# Side-chain changes in a minibinder against a HEPN AbiU2-like protein

A tyrosine, offering both an aromatic ring and a hydroxyl group, sits among hydrophobic and acidic side chains on a largely helical face of the target, a HEPN AbiU2-like domain-containing protein from Vibrionaceae.

Target sequence: MDHRELTGRFSTLNKFFKSYFGYLALVDYCSEIDQSYLGLHPYTHINNTLLCDATIQWCKLFGTDSESTHWKKLVVDHEDFRRFLFQKTTHNQSEFRKYQLSMLEFRDKWVAHYESSFPHGSIPEFELALNSALALQDYLQMNKPEGYDYSGVVSVEGFGRSFGMALLDPLKHAIKT

Starting binder, a helical design of 76 residues: MLEDWIGNLFQRVMSILNSAKRKNKKKGSNKEELEKIKKKRKKLKKKFRSKKMNKKELKKMAKELKKLIEMLKKLE

Predicted complex (target, then binder):
């Protein structure tokens, strides 16, 4: 397992967690504000950007096999990881393939091509994206080579939520005045 | 704008449900109520997907989703 490639996967995972938990933190705070308030407009854009980035980062790891960052290009025993993944996410291969296709479609239609007519009800459920990203992180930590030096974050949720809260500081000040 | 925040509210509800299921797996006390909320969310999402909604319908949908969030907060 190449150290540079492993560091690249952890970096991609951290970008996913940062963007997704940042997205959730913005939704949590902004959902309590009157949706007609114009000061929310920049945060609607930022929130959409965070969800788009989470989709991109996830698809780099779990999307098509042609991705240079795909988990298959790093993990030695593919079937061992599949068993671990399906157990941790409580999904089978058929369910995960359907989800993978829905995430790739979302990336291609909304993230990459700016389809303005794409209904918001077509946004995939990110629960499986989160759980599969966590499973891959755990698997890589368990199977990292001896002597590999990687300083992870204590909590990926805490990391991403802190990022989101920092983004909200200007909005919080604007509402107080 | 409002339609954007409906999608976000669906994700927020599912995030809280996922967290609550992890905690409830250790305690076991709220399983039935969490399933009711999950079913209600699923029904609302199906309605949201079935046709384009006007502003009044979107405001009502947002109110229903916020109600689910408050119910989930009580279970924490």
């Amino acid at each position: 397992m190449d150290h540079r490639e492993l560091t690249g996967r952890f970096s991609t995972l951290n970008k996913f967690f940062k963007s997704y938990f940042g997205y959730l933190a913005l939704v949590d705070y902004c959902s309590e504000i009157d949706q007609s308030y114009l000061g929310l407009h920049p945060y609607t854009h930022i929130n959409n950007t965070l969800l788009c980035d989470a989709t991109i980062q996830w698809c780099k790891l779990f999307g098509t096999d042609s991705e240079s960052t795909h988990w298959k290009k790093l993990v030695v025993d593919h079937e061992d990881f599949r068993r671990f993944l399906f157990q941790k996410t409580t999904h089978n291969q058929s369910e995960f393939r359907k989800y993978q296709l829905s995430m790739l479609e979302f990336r291609d239609k909304w993230v990459a091509h700016y389809e303005s007519s794409f209904p918001h009800g077509s946004i995939p459920e990110f629960e499986l994206a989160l759980n599969s990203a966590l499973a891959l992180q755990d698997y890589l930590q368990m199977n990292k080579p001896e002597g590999y030096d990687y300083s992870g974050v204590v909590s990926v949720e805490g990391f991403g939520r802190s990022f989101g809260m920092a983004l909200l500081d200007p909005l919080k000040h604007a509402i107080k005045t | 704008m409002l339609e954007d925040w409906i999608g976000n509210l669906f994700q927020r509800v599912m995030s809280i449900l996922n967290s609550a299921k992890r905690k409830n797996k250790k305690k076991g006390s709220n399983k039935e109520e969490l399933e009711k909320i999950k079913k209600k969310r699923k029904k609302l999402k199906k309605k949201f997907r079935s046709k384009k909604m006007n502003k009044k319908e979107l405001k009502k949908m947002a109110k229903e989703l916020k109600k689910l969030i408050e119910m989930l907060k009580k279970l924490e």

All structures and effects on binding are computed estimates, presumably reasonable but not measured. Each variant is built from and compared with the incumbent, the best design so far.

## 1. Gln11Tyr and Lys66Ser

Binder Gln11, in helix 1, lies against target Tyr23 and Phe126 and hydrogen-bonds to the backbone of Pro124 and Phe126. Binder Lys66, in helix 3, bonds to the target Ser31 backbone. The variant is a weaker predicted binder than the incumbent and is discarded. It has no reliable pose, and the loss cannot be assigned to either change.

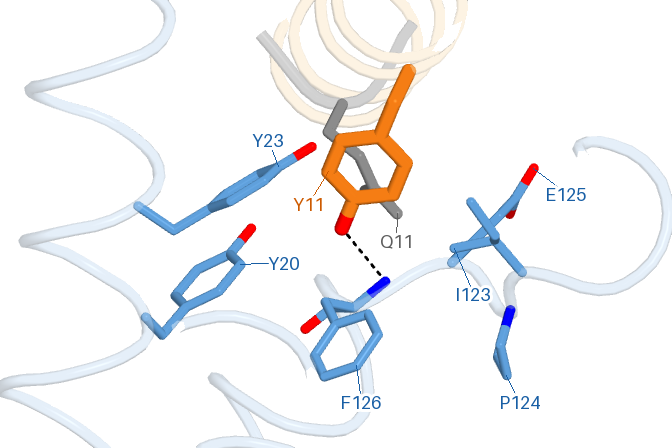
Gln11Tyr, with the old side chain gray, the new one orange, and target residues including Tyr23, Pro124 and Phe126 blue. Here and below, any dashes link polar atoms that lie close in one sampled model; the description keeps to bonds found in a majority of the models.

## 2. Lys45Arg

Binder Lys45, in helix 2, forms a salt bridge with target Glu125. The computed comparison is about even, so lysine stays. Arginine keeps the bridge and adds a hydrogen bond to the target Ile123 backbone, without evident benefit.

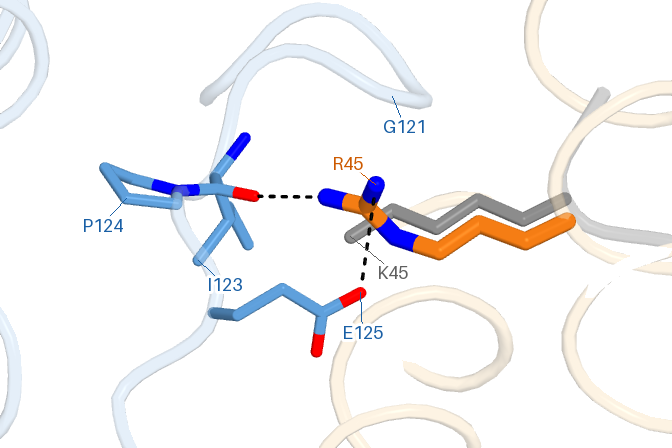
Lys45Arg beside target Ile123 and Glu125.

## 3. Glu3Leu

Binder Glu3, early in helix 1, rests against target His120. The change is predicted to be neutral for binding and is not kept. The pose is uncertain, so contacts cannot explain the result.

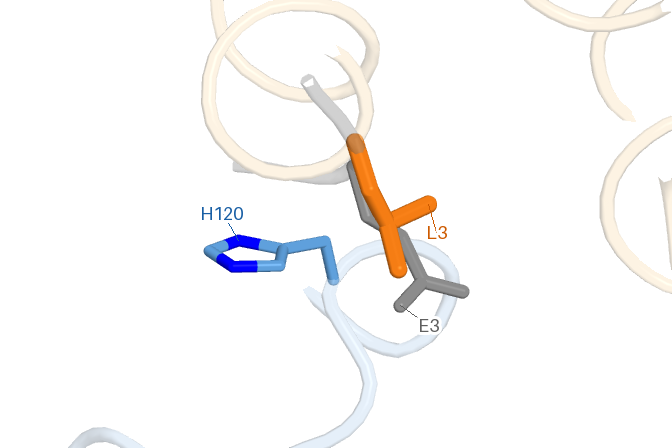
Glu3Leu beside target His120.

## 4. Arg49Leu

Binder Arg49, in helix 2, contacts target Gly121 and bonds to its backbone. With leucine introduced, predicted affinity holds steady, and the incumbent stands. Leucine only grazes target His120 and Ser122, suggesting that the lost bond contributes little here.

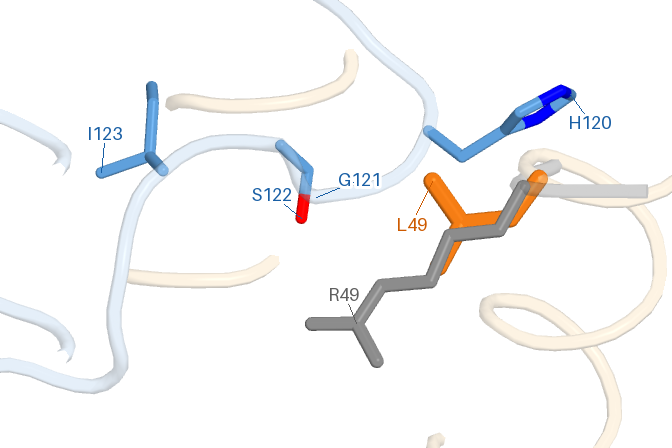
Arg49Leu near target His120, Gly121 and Ser122.

## 5. Leu2Trp, Gln11Glu, Arg12Asp and Met14Asp

In helix 1, Leu2 touches target Gln35, Gln11 bonds to the target backbone, Arg12 pairs with target Asp28, and Met14 meets target Glu127. The variant is modelled as a weaker binder and is dropped. No dependable pose emerges, but three new carboxylates facing an acidic surface may be repelled.

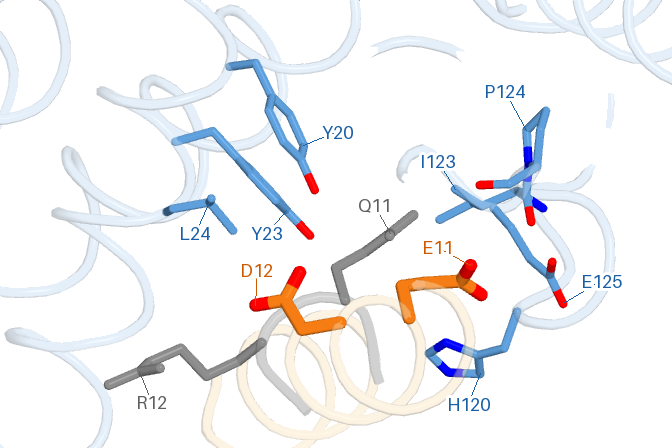
Gln11Glu and Arg12Asp with target Tyr23, Leu24 and Glu125.

## 6. Asn8His

Binder Asn8, in helix 1, hydrogen-bonds to target Tyr23 and lies against it and Val27. The prediction comes out better, and His8 joins the incumbent. Histidine preserves those contacts and also bonds to target Asn48. Its ring, with a nitrogen on either side, probably helps by bridging the two polar partners.

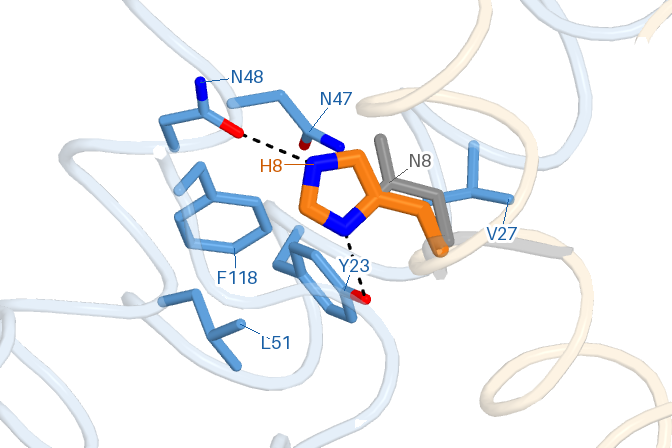
Asn8His among target Tyr23, Val27 and Asn48.

## 7. Glu3Ser, Trp5Glu, His8Glu and Gln11Lys

Binder Glu3 makes a backbone hydrogen bond with target His120, and Trp5 nestles among target residues including Val27, Cys30, Gln35 and Thr44. Binder His8 bridges target Tyr23 and Asn48, while Gln11 holds the target backbone. Together the changes are strongly unfavorable for predicted binding and are rejected. The variant cannot be placed reliably, plausibly because a large aromatic anchor and several hydrogen-bonding groups are replaced at once.

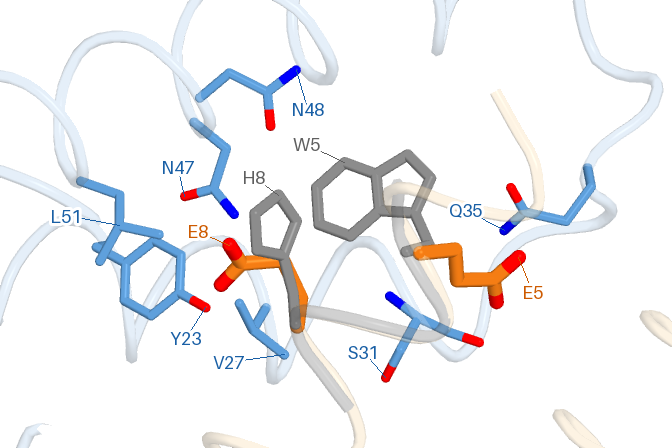
Trp5Glu and His8Glu, laid onto the earlier design's pose, near target Tyr23, Val27, Gln35 and Asn48.

## 8. Met1Leu

Met1, at the binder's N terminus, touches target Leu40, His41 and Thr44. Computed affinity is essentially unchanged, and methionine stays. Leucine meets target Gln35, His41 and Thr44, apparently an even exchange of packing.

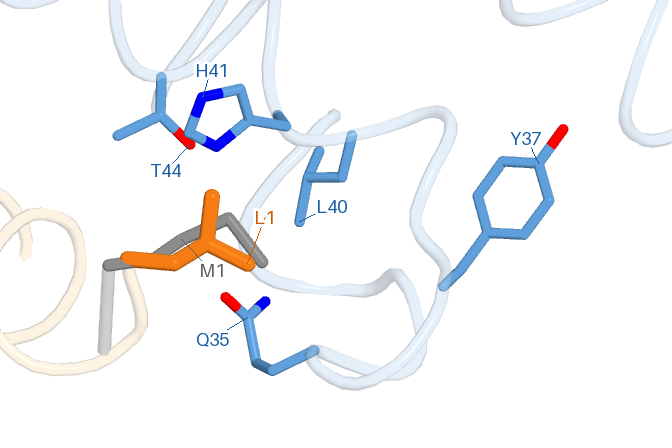
Met1Leu near target Gln35, Leu40, His41 and Thr44.

## 9. Arg12Leu

Binder Arg12 contacts target Val27 and forms a salt bridge with Asp28, but also lies near the target's positively charged Arg161. The variant is a stronger predicted binder and becomes the incumbent. Leucine fits against target Leu24, Val27 and Asp28, while binder Lys73 takes over the salt bridge. Added hydrophobic contact and relief of repulsion are both likely contributors.

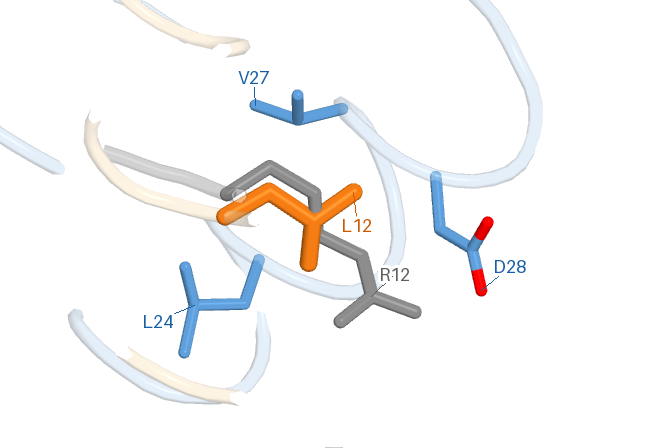
Arg12Leu with target Leu24, Val27 and Asp28.

## 10. His8Glu

Binder His8 hydrogen-bonds to target Tyr23 and Asn48. Glutamate fares worse in the prediction, so histidine is retained. The new side chain still touches target Tyr23 and Val27 but makes neither bond, which probably accounts for the decline.

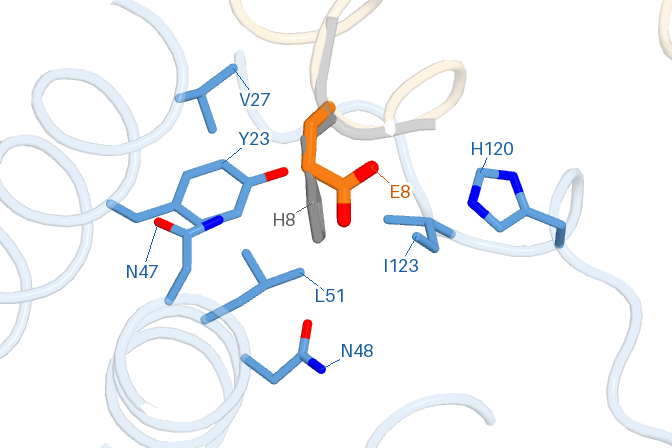
His8Glu among target Tyr23, Val27 and Asn48.

## 11. Ser15Phe

Binder Ser15, farther along helix 1, touches target Leu24. The change is favorable for modelled binding and is carried forward. Phenylalanine reaches target Phe21 and Leu130 as well, apparently covering a hydrophobic patch that the small, polar serine leaves exposed.

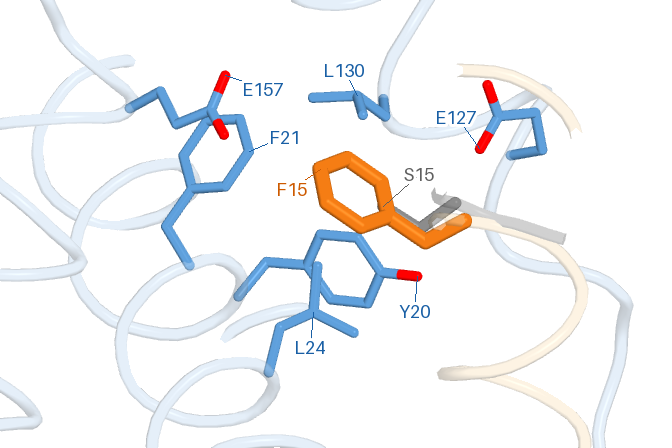
Ser15Phe with target Phe21, Leu24 and Leu130.

## 12. Gln11Asn and Lys45Arg

Binder Gln11 bonds to the backbone of target Pro124 and Phe126, and binder Lys45 pairs with target Glu125. With both changes introduced, predicted affinity rises, and both are kept. Asparagine retains the Phe126 bond and trades Pro124 for target Tyr23, while arginine adds a bond to the target Ile123 backbone. Lys45Arg alone is neutral in variant 2, but the background differs, so the credit remains unassigned.

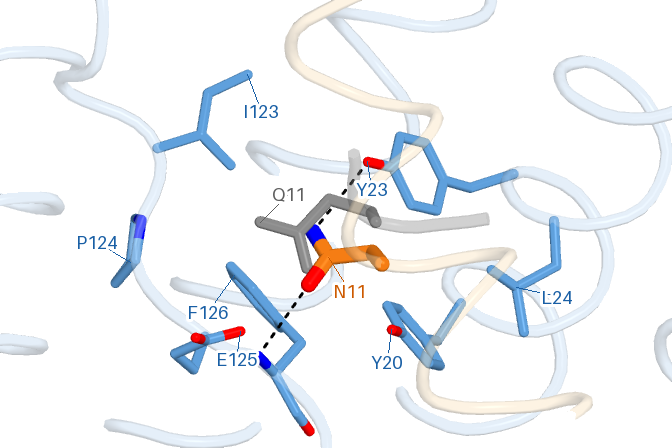
Gln11Asn beside target Tyr23, Pro124 and Phe126.

## 13. His8Glu in the current background

Binder His8 still bonds to target Tyr23 and Asn48, and now touches Phe118 and Ile123 as well as Val27. The variant is a far weaker predicted binder and is discarded. Glutamate again loses both bonds, and binder Asn11 no longer packs against target Phe126. The larger penalty may mean that positions 8 and 11 support each other.

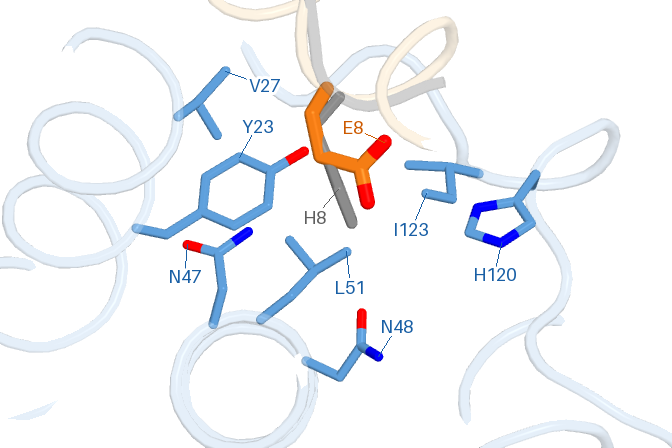
His8Glu with target Tyr23, Asn48 and Ile123.

## 14. His8Tyr and Asn11Gln

Binder His8 and Asn11 both hydrogen-bond to target Tyr23, and respectively to Asn48 and the Phe126 backbone. The computed result is worse, and neither change is kept. Tyrosine bonds to target Asn48 and the Thr44 backbone, and glutamine recovers the bond to target Pro124. Neither bonds to Tyr23, and binder Trp5 loses packing against target Thr44 and Asn47. The larger ring may crowd this region, although its effect is not isolated.

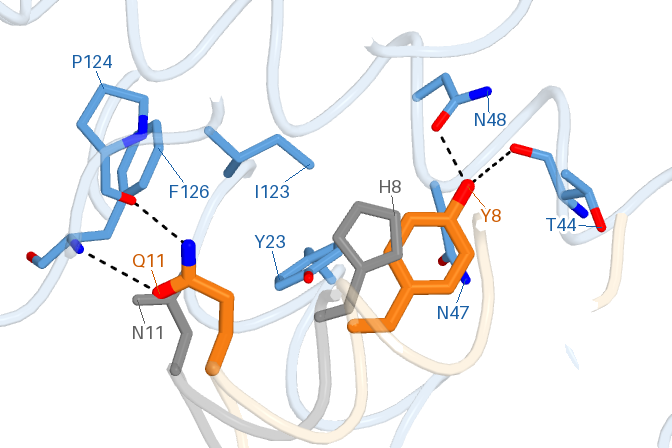
His8Tyr and Asn11Gln with target Tyr23, Thr44, Asn48 and Phe126.

## 15. Gly7Ser, Leu9Phe, Asn11Gln and Arg49Gln

In helix 1, Gly7 grazes target Ile123, Leu9 meets target Val27 and Ser31, and Asn11 bonds to target Tyr23 and Phe126. Binder Arg49 bonds to the target Gly121 backbone. The combination is predicted to favor binding and becomes the incumbent. Phe9 additionally reaches target Gln35, Gln11 bonds to the backbone of target Pro124 and Phe126, Gln49 preserves the Gly121 bond, and Ser7 makes only slight contact. Broader packing or a steadier helix without glycine could contribute, but no change is tested alone.

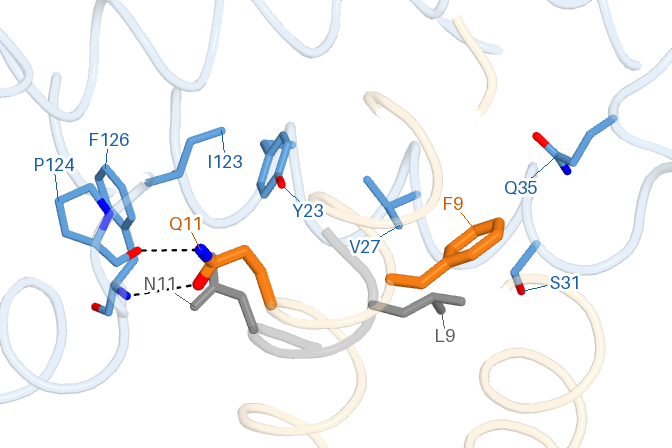
Asn11Gln and Leu9Phe with target Val27, Gln35, Pro124 and Phe126.

## 16. Ser7Ala, Met14Gln, Phe15Tyr and Asn18Tyr

Binder Ser7 skims the target, Met14 and Asn18 contact target Glu127, and Phe15 covers the hydrophobic patch. Predicted affinity holds level, and the incumbent stays. Ala7 touches target His120, and new hydrogen bonds join Gln14 to target residues 125 to 127, Tyr15 to target Glu157, and Tyr18 to target Asn131. These bonds may only repay the cost of removing water from the polar groups.

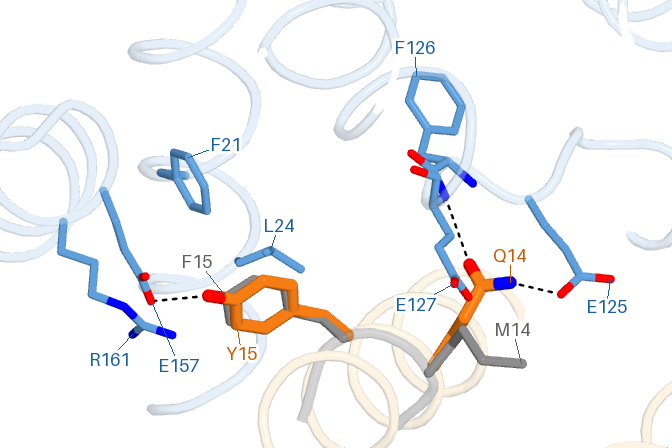
Phe15Tyr and Met14Gln with target Phe21, Glu125, Glu127 and Glu157.

## 17. Ser7Asp, His8Arg, Phe15Leu and Arg41Phe

Binder Ser7 makes marginal contact, His8 bridges target Tyr23 and Asn48, Phe15 covers target Phe21, Leu24 and Leu130, and Arg41, in helix 2, pairs with target Glu125. The variant is predicted to bind far more weakly and is rejected. Asp7 bonds to the target Gly121 backbone, and Arg8 bonds to target Asn47 and Asn48 but not Tyr23. Leu15 misses target Phe21 and Leu130, and Phe41 finds no stable partner. Any of these losses could contribute.

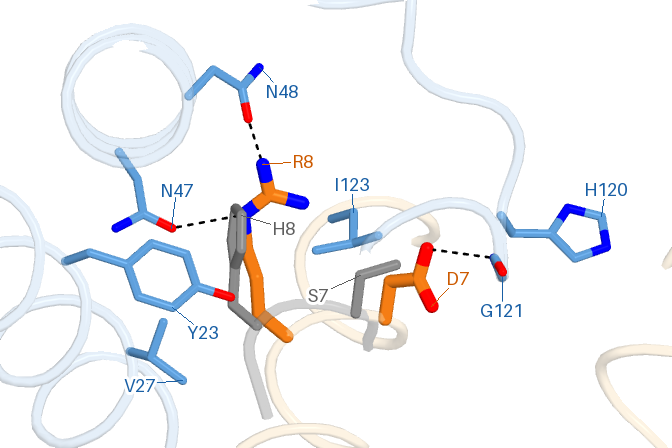
His8Arg and Ser7Asp with target Tyr23, Asn47, Asn48 and Gly121.

## Final design and the target's preferences

Variant 15 is the best overall and is predicted to bind far better than the start, with a confidently modelled interface. It carries Gly7Ser, Asn8His, Leu9Phe, Arg12Leu, Ser15Phe, Lys45Arg and Arg49Gln.

Final sequence: MLEDWISHFFQLVMFILNSAKRKNKKKGSNKEELEKIKKKRKKLRKKFQSKKMNKKELKKMAKELKKLIEMLKKLE

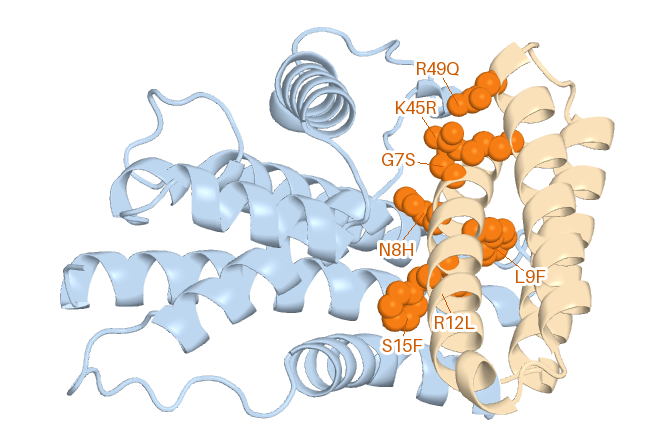
The final complex, with the target pale blue, the binder pale orange, and side chains that differ from the start as orange spheres.

The predictions favor a binder whose first helix surrounds a few well-placed hydrogen bonds with hydrophobic packing. Single changes support histidine at position 8, the only residue tried there that bonds to both target Tyr23 and Asn48, leucine at 12 beside target Val27, and phenylalanine at 15 over target Phe21, Leu24 and Leu130.

Contacts and combined changes give less direct support to Trp5 and Phe9 near target Gln35, and to an amide side chain at 11 that bonds to the target Phe126 backbone. From the other helices, basic residues at 41 and 45 meet target Glu125, and binder Lys73 meets target Asp28 and Glu32.

The predictions disfavor glutamate at position 8, as well as combinations that load helix 1 with acidic groups or replace Trp5, His8 or the amide at 11. Extra hydrogen bonds around positions 14, 15 and 18 bring no clear computed gain.